User: A phenylalanine on one strand of my target lies against two hydrophobic side chains of a 64-residue minibinder. The target is a histidine phosphatase family protein from Alteromonadales, possibly a single domain of it.

Target sequence: MKTFKQSLLTACLFLGAAQTAMATCLPEKIYLTRHAEKLIEQGNRDPDLSAKGQARAKRIAEMFENIKVDHLLATPYKRTQQTLMPLGKAKNLEITEYDPRKGREFVEQLKNDYCKQTLVVSGHSNTVPNMLQALGIMFEVKVGGYTFKHQPSIILSEEEFGQLFAVSFNQGKPVLEVLSSNG

Starting binder: MIELRFRGGPPIFTQPISDEDEKEYVAMLKEYERLYEEGSGEAAKKMPVLEEKIANLLNRLTNH

Predicted starting complex, target first:
């Protein structure tokens, strides 16, 4: 290379740099939360938030009163969007949609495209834990008296709406803080 | 009861599960860890099918 070896070395460095680019200019903070409580309506696959869910969405906005927020991201469902709407109004931010079925691609986008920015992401009981794992948070599962350290997916409890997961990075290593929106 | 935790930490959330589903889930996770530790090409072929079964069981536990 100058022609071949430099191209090969440059390609290897680009591939290495692309992989480590996640570590060199990562988001300042990524907050992930499950959508707030929804109405339970038979036959309605996209219900609105319940009154309890609307109250939680307002509490989430209050949690960010003195925290800079650059982007709001939610899936195309009313419940995830409405969970962030009070915060969006308070910060004068629109909500960007993401595809919940492409979680790994979405997490890669978050790490690559939002250098030094603060993001708030609303998701689902079966996507939020998987996105946390994709960000590098190490989980284990205890069930039936056993502890498992290698699991392909995780879900949140259907009754657990109040956790807000704050992920930051210390020299590329993810650091997790769990906050509560329960008031 | 399914408990999710950070390694070495306290539980951060829990998920109720029936005794029947718990037995099935435990059996699948044991097999998944066995395949993971085996690390062979044959294990790698079996893991995606098991991953889908695990995901389907977990999705049945939530009304998301």

How do they fit together?

Expert: That phenylalanine is target F139, which meets binder L4 and F6. The binder's first strand pairs with target E140 and K142, its second runs past target I155 to E158, and its two helices cover much of the stretch from V143 to I155. All structures and outcomes here are computed predictions, with no experiment to confirm them.

Each round compares a binder replacement with the parent, the best design so far, and only a replacement that ranks higher is carried forward.

User: What does L58N do in the second helix?

Expert: It is predicted to be tolerated, and the parent stays. Leucine rests against target S153 and I155. Asparagine keeps the I155 contact and hydrogen bonds to the side chain and backbone of S153, which may offset the loss of hydrophobic surface.

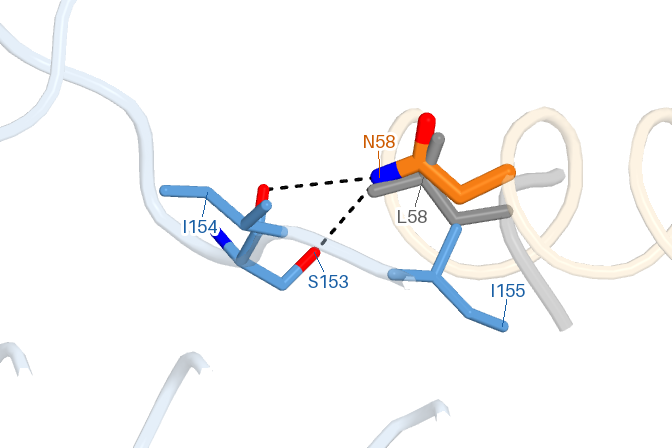
L58N beside target S153, I154 and I155, with the old side chain gray, the new one orange and target residues blue. The close-ups each come from a single predicted structure, whose polar contacts are dashed; the description keeps to bonds found in a majority of the models.

User: And L29V, in the first helix?

Expert: It ranks about level with the parent. Valine is shorter than leucine but still reaches target F148, so the extra length seems dispensable.

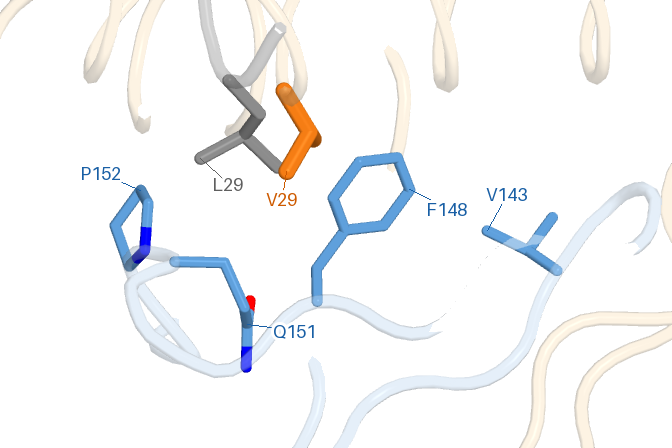
L29V with target V143, F148, Q151 and P152.

User: What about reversing a charge with K30E?

Expert: Little change is expected. Lysine hydrogen bonds to target Y146 and lies against both Y146 and F148, whereas glutamate keeps only F148. This position's hold on Y146 apparently counts for little.

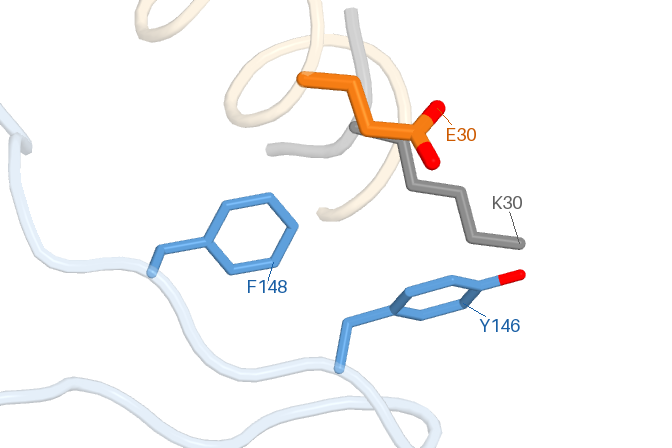
K30E near target Y146 and F148.

User: How does Y32L fare?

Expert: The prediction is that it is tolerated. Tyrosine spans target loop residues H150, Q151 and P152, while leucine meets only the proline. The ring's broader coverage brings no evident advantage.

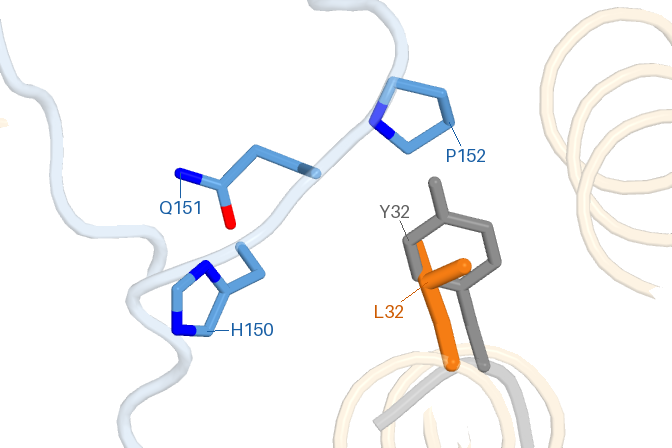
Y32L alongside target H150, Q151 and P152.

User: What happens with L4V, in the first strand?

Expert: It ranks higher and becomes the parent. Both side chains contact target F139 and I154, so the partners alone don't explain the gain. Valine branches at its beta carbon and generally favors strands, which may suit this paired segment. Elsewhere, binder T62 gains a contact with target E158, while binder F6 and Q15 lose target V178 and I155, respectively.

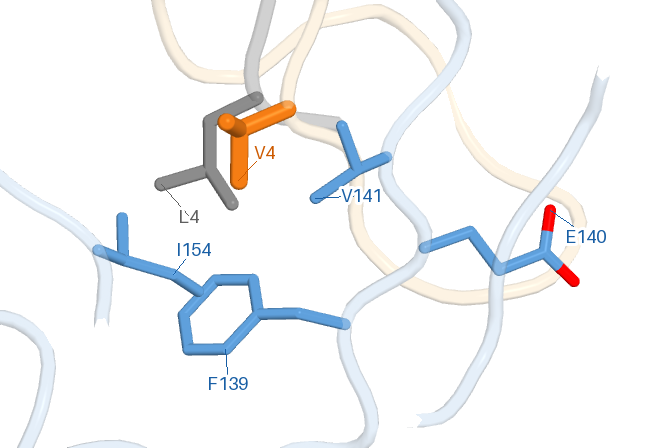
L4V with target F139, E140, V141 and I154.

User: What does a ring do, with L29F?

Expert: It is expected to make no real difference, so leucine stays. Phenylalanine keeps target F148 and adds Q151 and P152. There appears to be room for a ring, but no reward for filling it.

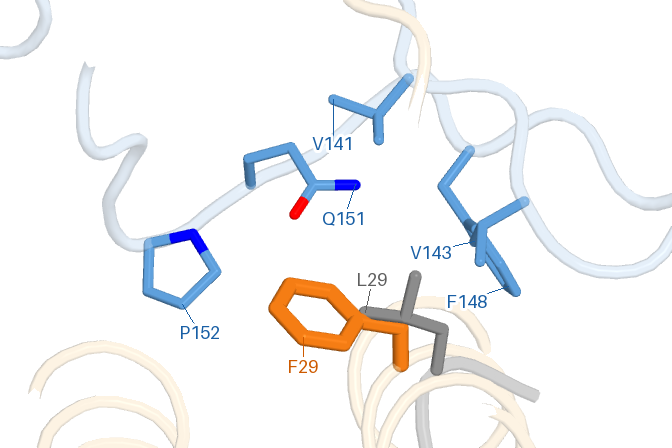
L29F among target V141, V143, F148, Q151 and P152.

User: And I54V, in the second helix?

Expert: The ranking hardly moves. Valine has one carbon fewer than isoleucine and still sits against target P152, which probably preserves what this position supplies.

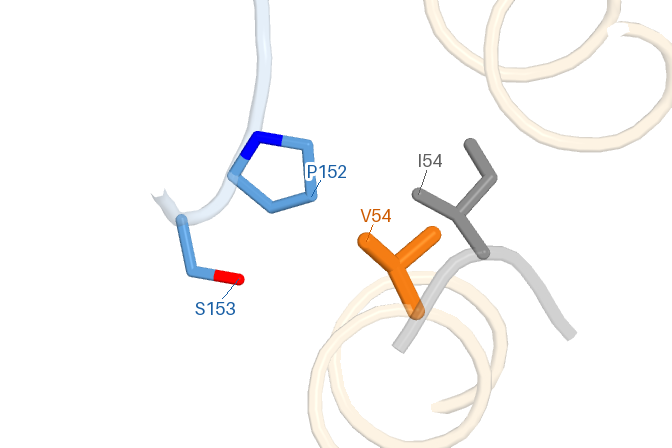
I54V next to target P152 and S153.

User: What about F6L, in the first strand?

Expert: It is predicted to be highly advantageous and joins V4 in the parent. In the previous parent, the ring contacts only target I137. Leucine instead settles against target F139 and L176. Next door, binder R7 gains contact with F139 and hydrogen bonds to the target backbone at F139 and K149, although binder I12 and Y32 lose some packing.

A plausible reading is that the smaller, more flexible side chain fits this hydrophobic patch better and lets the adjoining loop draw close.

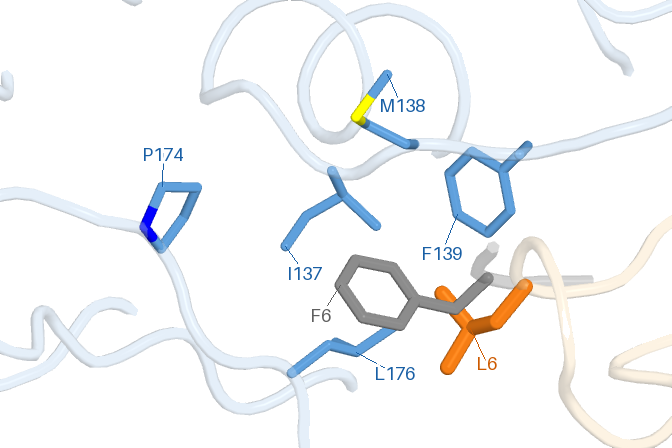
F6L with target I137, M138, F139, P174 and L176.

User: How does N63M do, near the C terminus?

Expert: It is expected to hurt and is dropped. Asparagine lies against target E158, with a backbone hydrogen bond to it, while methionine finds no stable partner. Binder T62 also loses its hydrogen bond to target S125. A long nonpolar side chain may be a poor match for this polar patch.

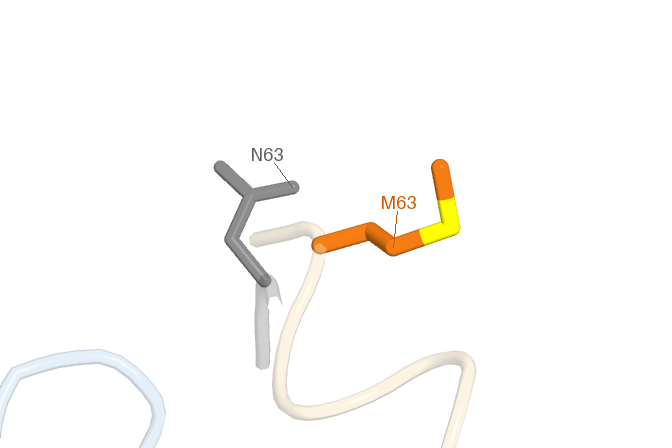
N63M, with the old binder superimposed on the new pose.

User: What does F13T do in the second strand?

Expert: It is predicted to be tolerated, without displacing the parent. Phenylalanine touches target P129, I154, L156 and F165. Threonine retains only L156 but hydrogen bonds to the backbone of S157. Binder T14 also bonds to S157, and binder R5 forms a salt bridge with target E140, so polar gains may balance the lost packing.

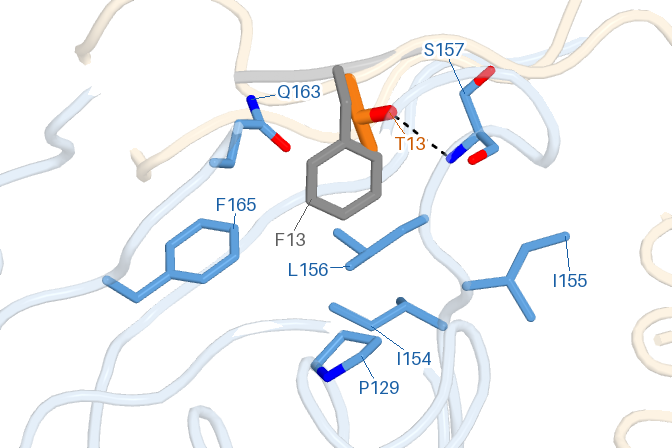
F13T amid target P129, I154, L156, S157 and F165.

User: And E3I?

Expert: It ranks about the same. Either residue pairs with target K142 through a hydrogen bond between backbones, which requires no particular side chain.

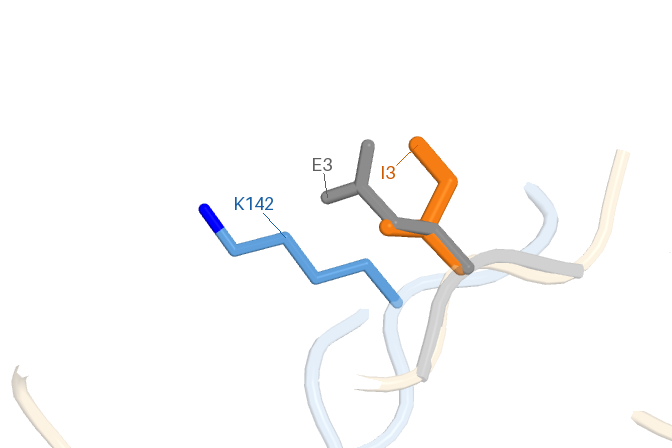
E3I opposite target K142.

User: What about Q15I, in the second strand?

Expert: This is expected to help, and it is carried forward with V4 and L6. Glutamine touches target S157 and hydrogen bonds to its backbone. Isoleucine gives up that bond but lies against both S157 and I155, and covering the hydrophobic I155 may be the benefit. Binder L61 also reaches I155, while in the tail T62 meets target S125 and H64 gains a backbone hydrogen bond to target R79.

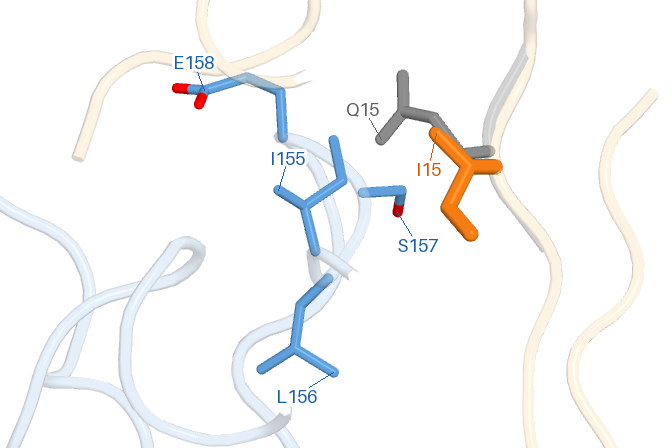
Q15I beside target I155, L156, S157 and E158.

User: How does E33V compare?

Expert: It comes out roughly even, so glutamate remains. Glutamate leans on target H150, while valine only grazes H150 and F148. Close packing from this first-helix position seems optional.

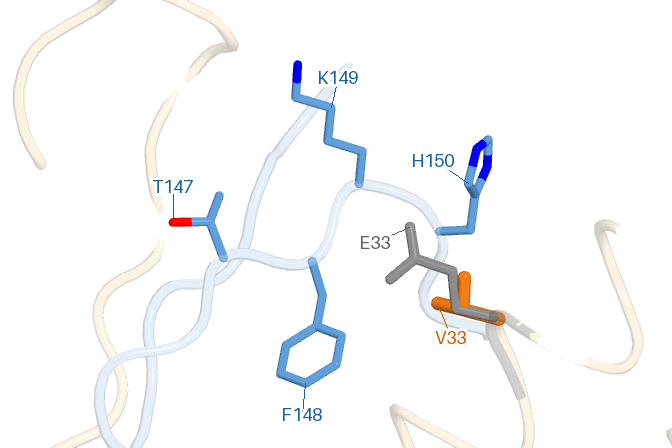
E33V near target T147, F148, K149 and H150.

User: What happens with N63D?

Expert: It is predicted to be tolerated, with no gain to carry forward. In this parent, asparagine makes backbone hydrogen bonds to target R34 and E158. Aspartate makes them to R34 and S125 and adds a salt bridge to target K38, but it also sits against the negatively charged E158. Attraction and repulsion may cancel. Set beside methionine, this suggests that the position suits a small polar residue.

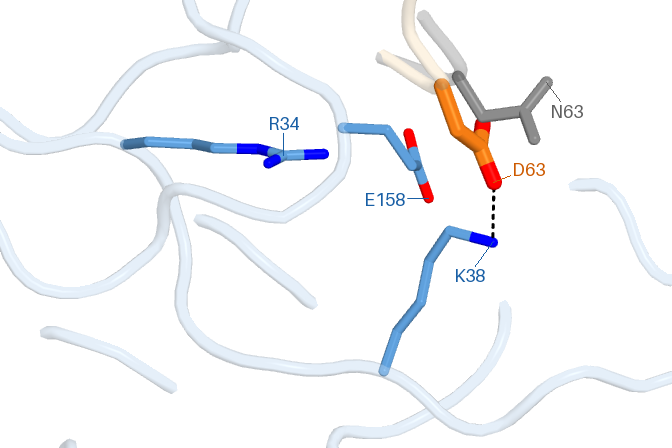
N63D with target R34, K38 and E158.

User: And I2L, at the start of the first strand?

Expert: It ranks lower, so isoleucine stays. Leucine keeps target V143 and even adds V141, but binder F13 loses target I154 and binder H64 loses its bond to target R79. The local contacts don't explain the drop, though losing a beta-branched strand residue may contribute.

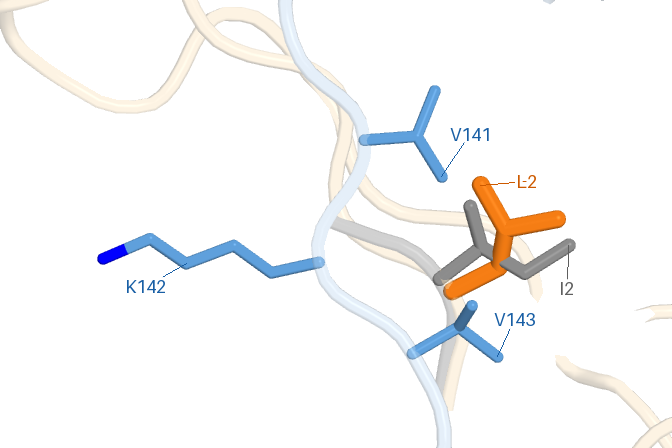
I2L alongside target V141, K142 and V143.

User: What does the charge reversal E3R do?

Expert: No appreciable change is predicted. The backbone bond to target K142 persists. With glutamate, isoleucine and arginine ranking alike, the backbone appears to do the work here.

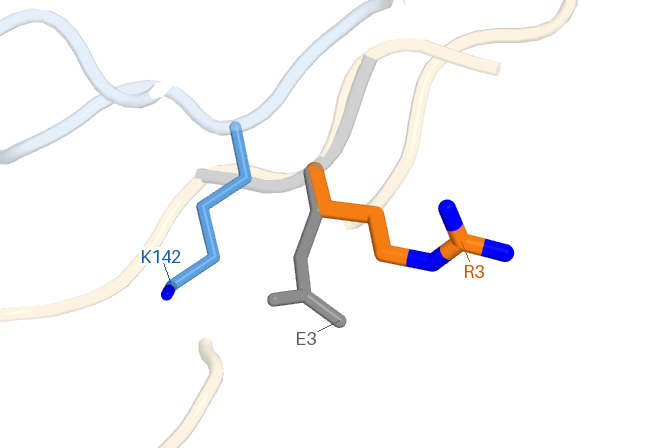
E3R opposite target K142.

User: How about E22Q, in the first helix?

Expert: It ranks alongside the parent. Glutamate contacts target V143 and G144, and glutamine keeps just V143. Neither the charge nor the glycine contact seems important.

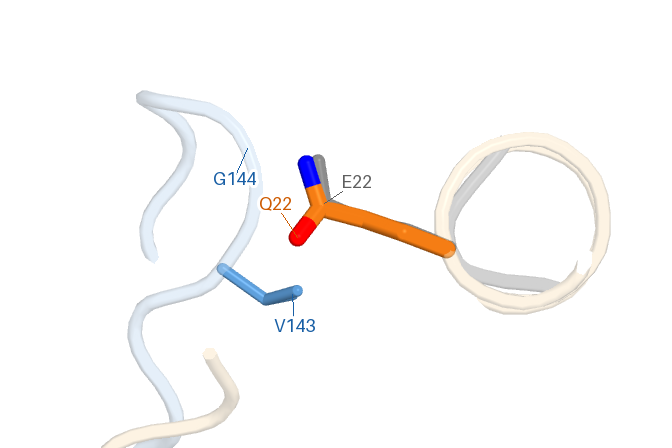
E22Q next to target V143 and G144.

User: And L29N?

Expert: It is predicted to be tolerated and leaves the parent unchanged. Leucine now touches target F148 and Q151, and asparagine retains F148. Binder E33 gains contacts with target F148 and H150, while binder R7 loses its hold on target F139. Leucine, valine, phenylalanine and asparagine all reach F148, which may be why this position is so permissive.

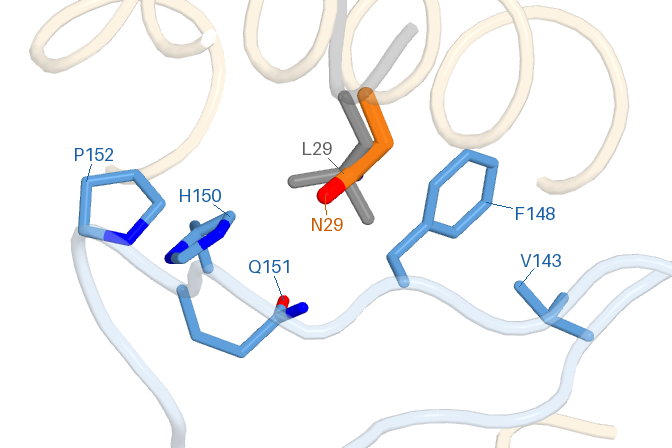
L29N among target V143, F148, H150, Q151 and P152.

User: Which design ranks highest overall?

Expert: The one carrying L4V+F6L+Q15I. It ranks far higher than the start, and its interface is predicted with confidence.

Its sequence is: MIEVRLRGGPPIFTIPISDEDEKEYVAMLKEYERLYEEGSGEAAKKMPVLEEKIANLLNRLTNH

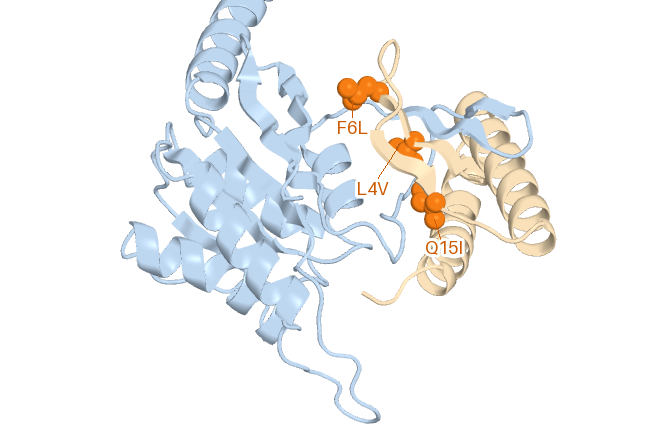
The whole final complex, with the target pale blue, the binder pale orange and side chains that differ from the start as orange spheres.

User: What does this target want from a binder?

Expert: The predictions favor a strand that pairs with the target backbone at E140 and K142 and presents aliphatic side chains. That means isoleucine at binder position 2 against target V143, valine at 4 against F139 and I154, and above all leucine at 6 against F139. On the second strand, they favor isoleucine at 15 over target I155. In the tail, they favor a small polar residue at 63, where the backbone can hydrogen bond near target R34 and E158.

The helices cover target V143, F148, H150 and P152 with more freedom. Binder positions 22, 29, 30, 32, 33, 54 and 58 each tolerate the single replacements tried, as do strand positions 3 and 13, though combinations are untested.

The predictions disfavor leucine at 2 or 4, phenylalanine at 6, glutamine at 15 and methionine at 63. They appear to reward the right side-chain shape along the strands more than added bulk or extra contacts.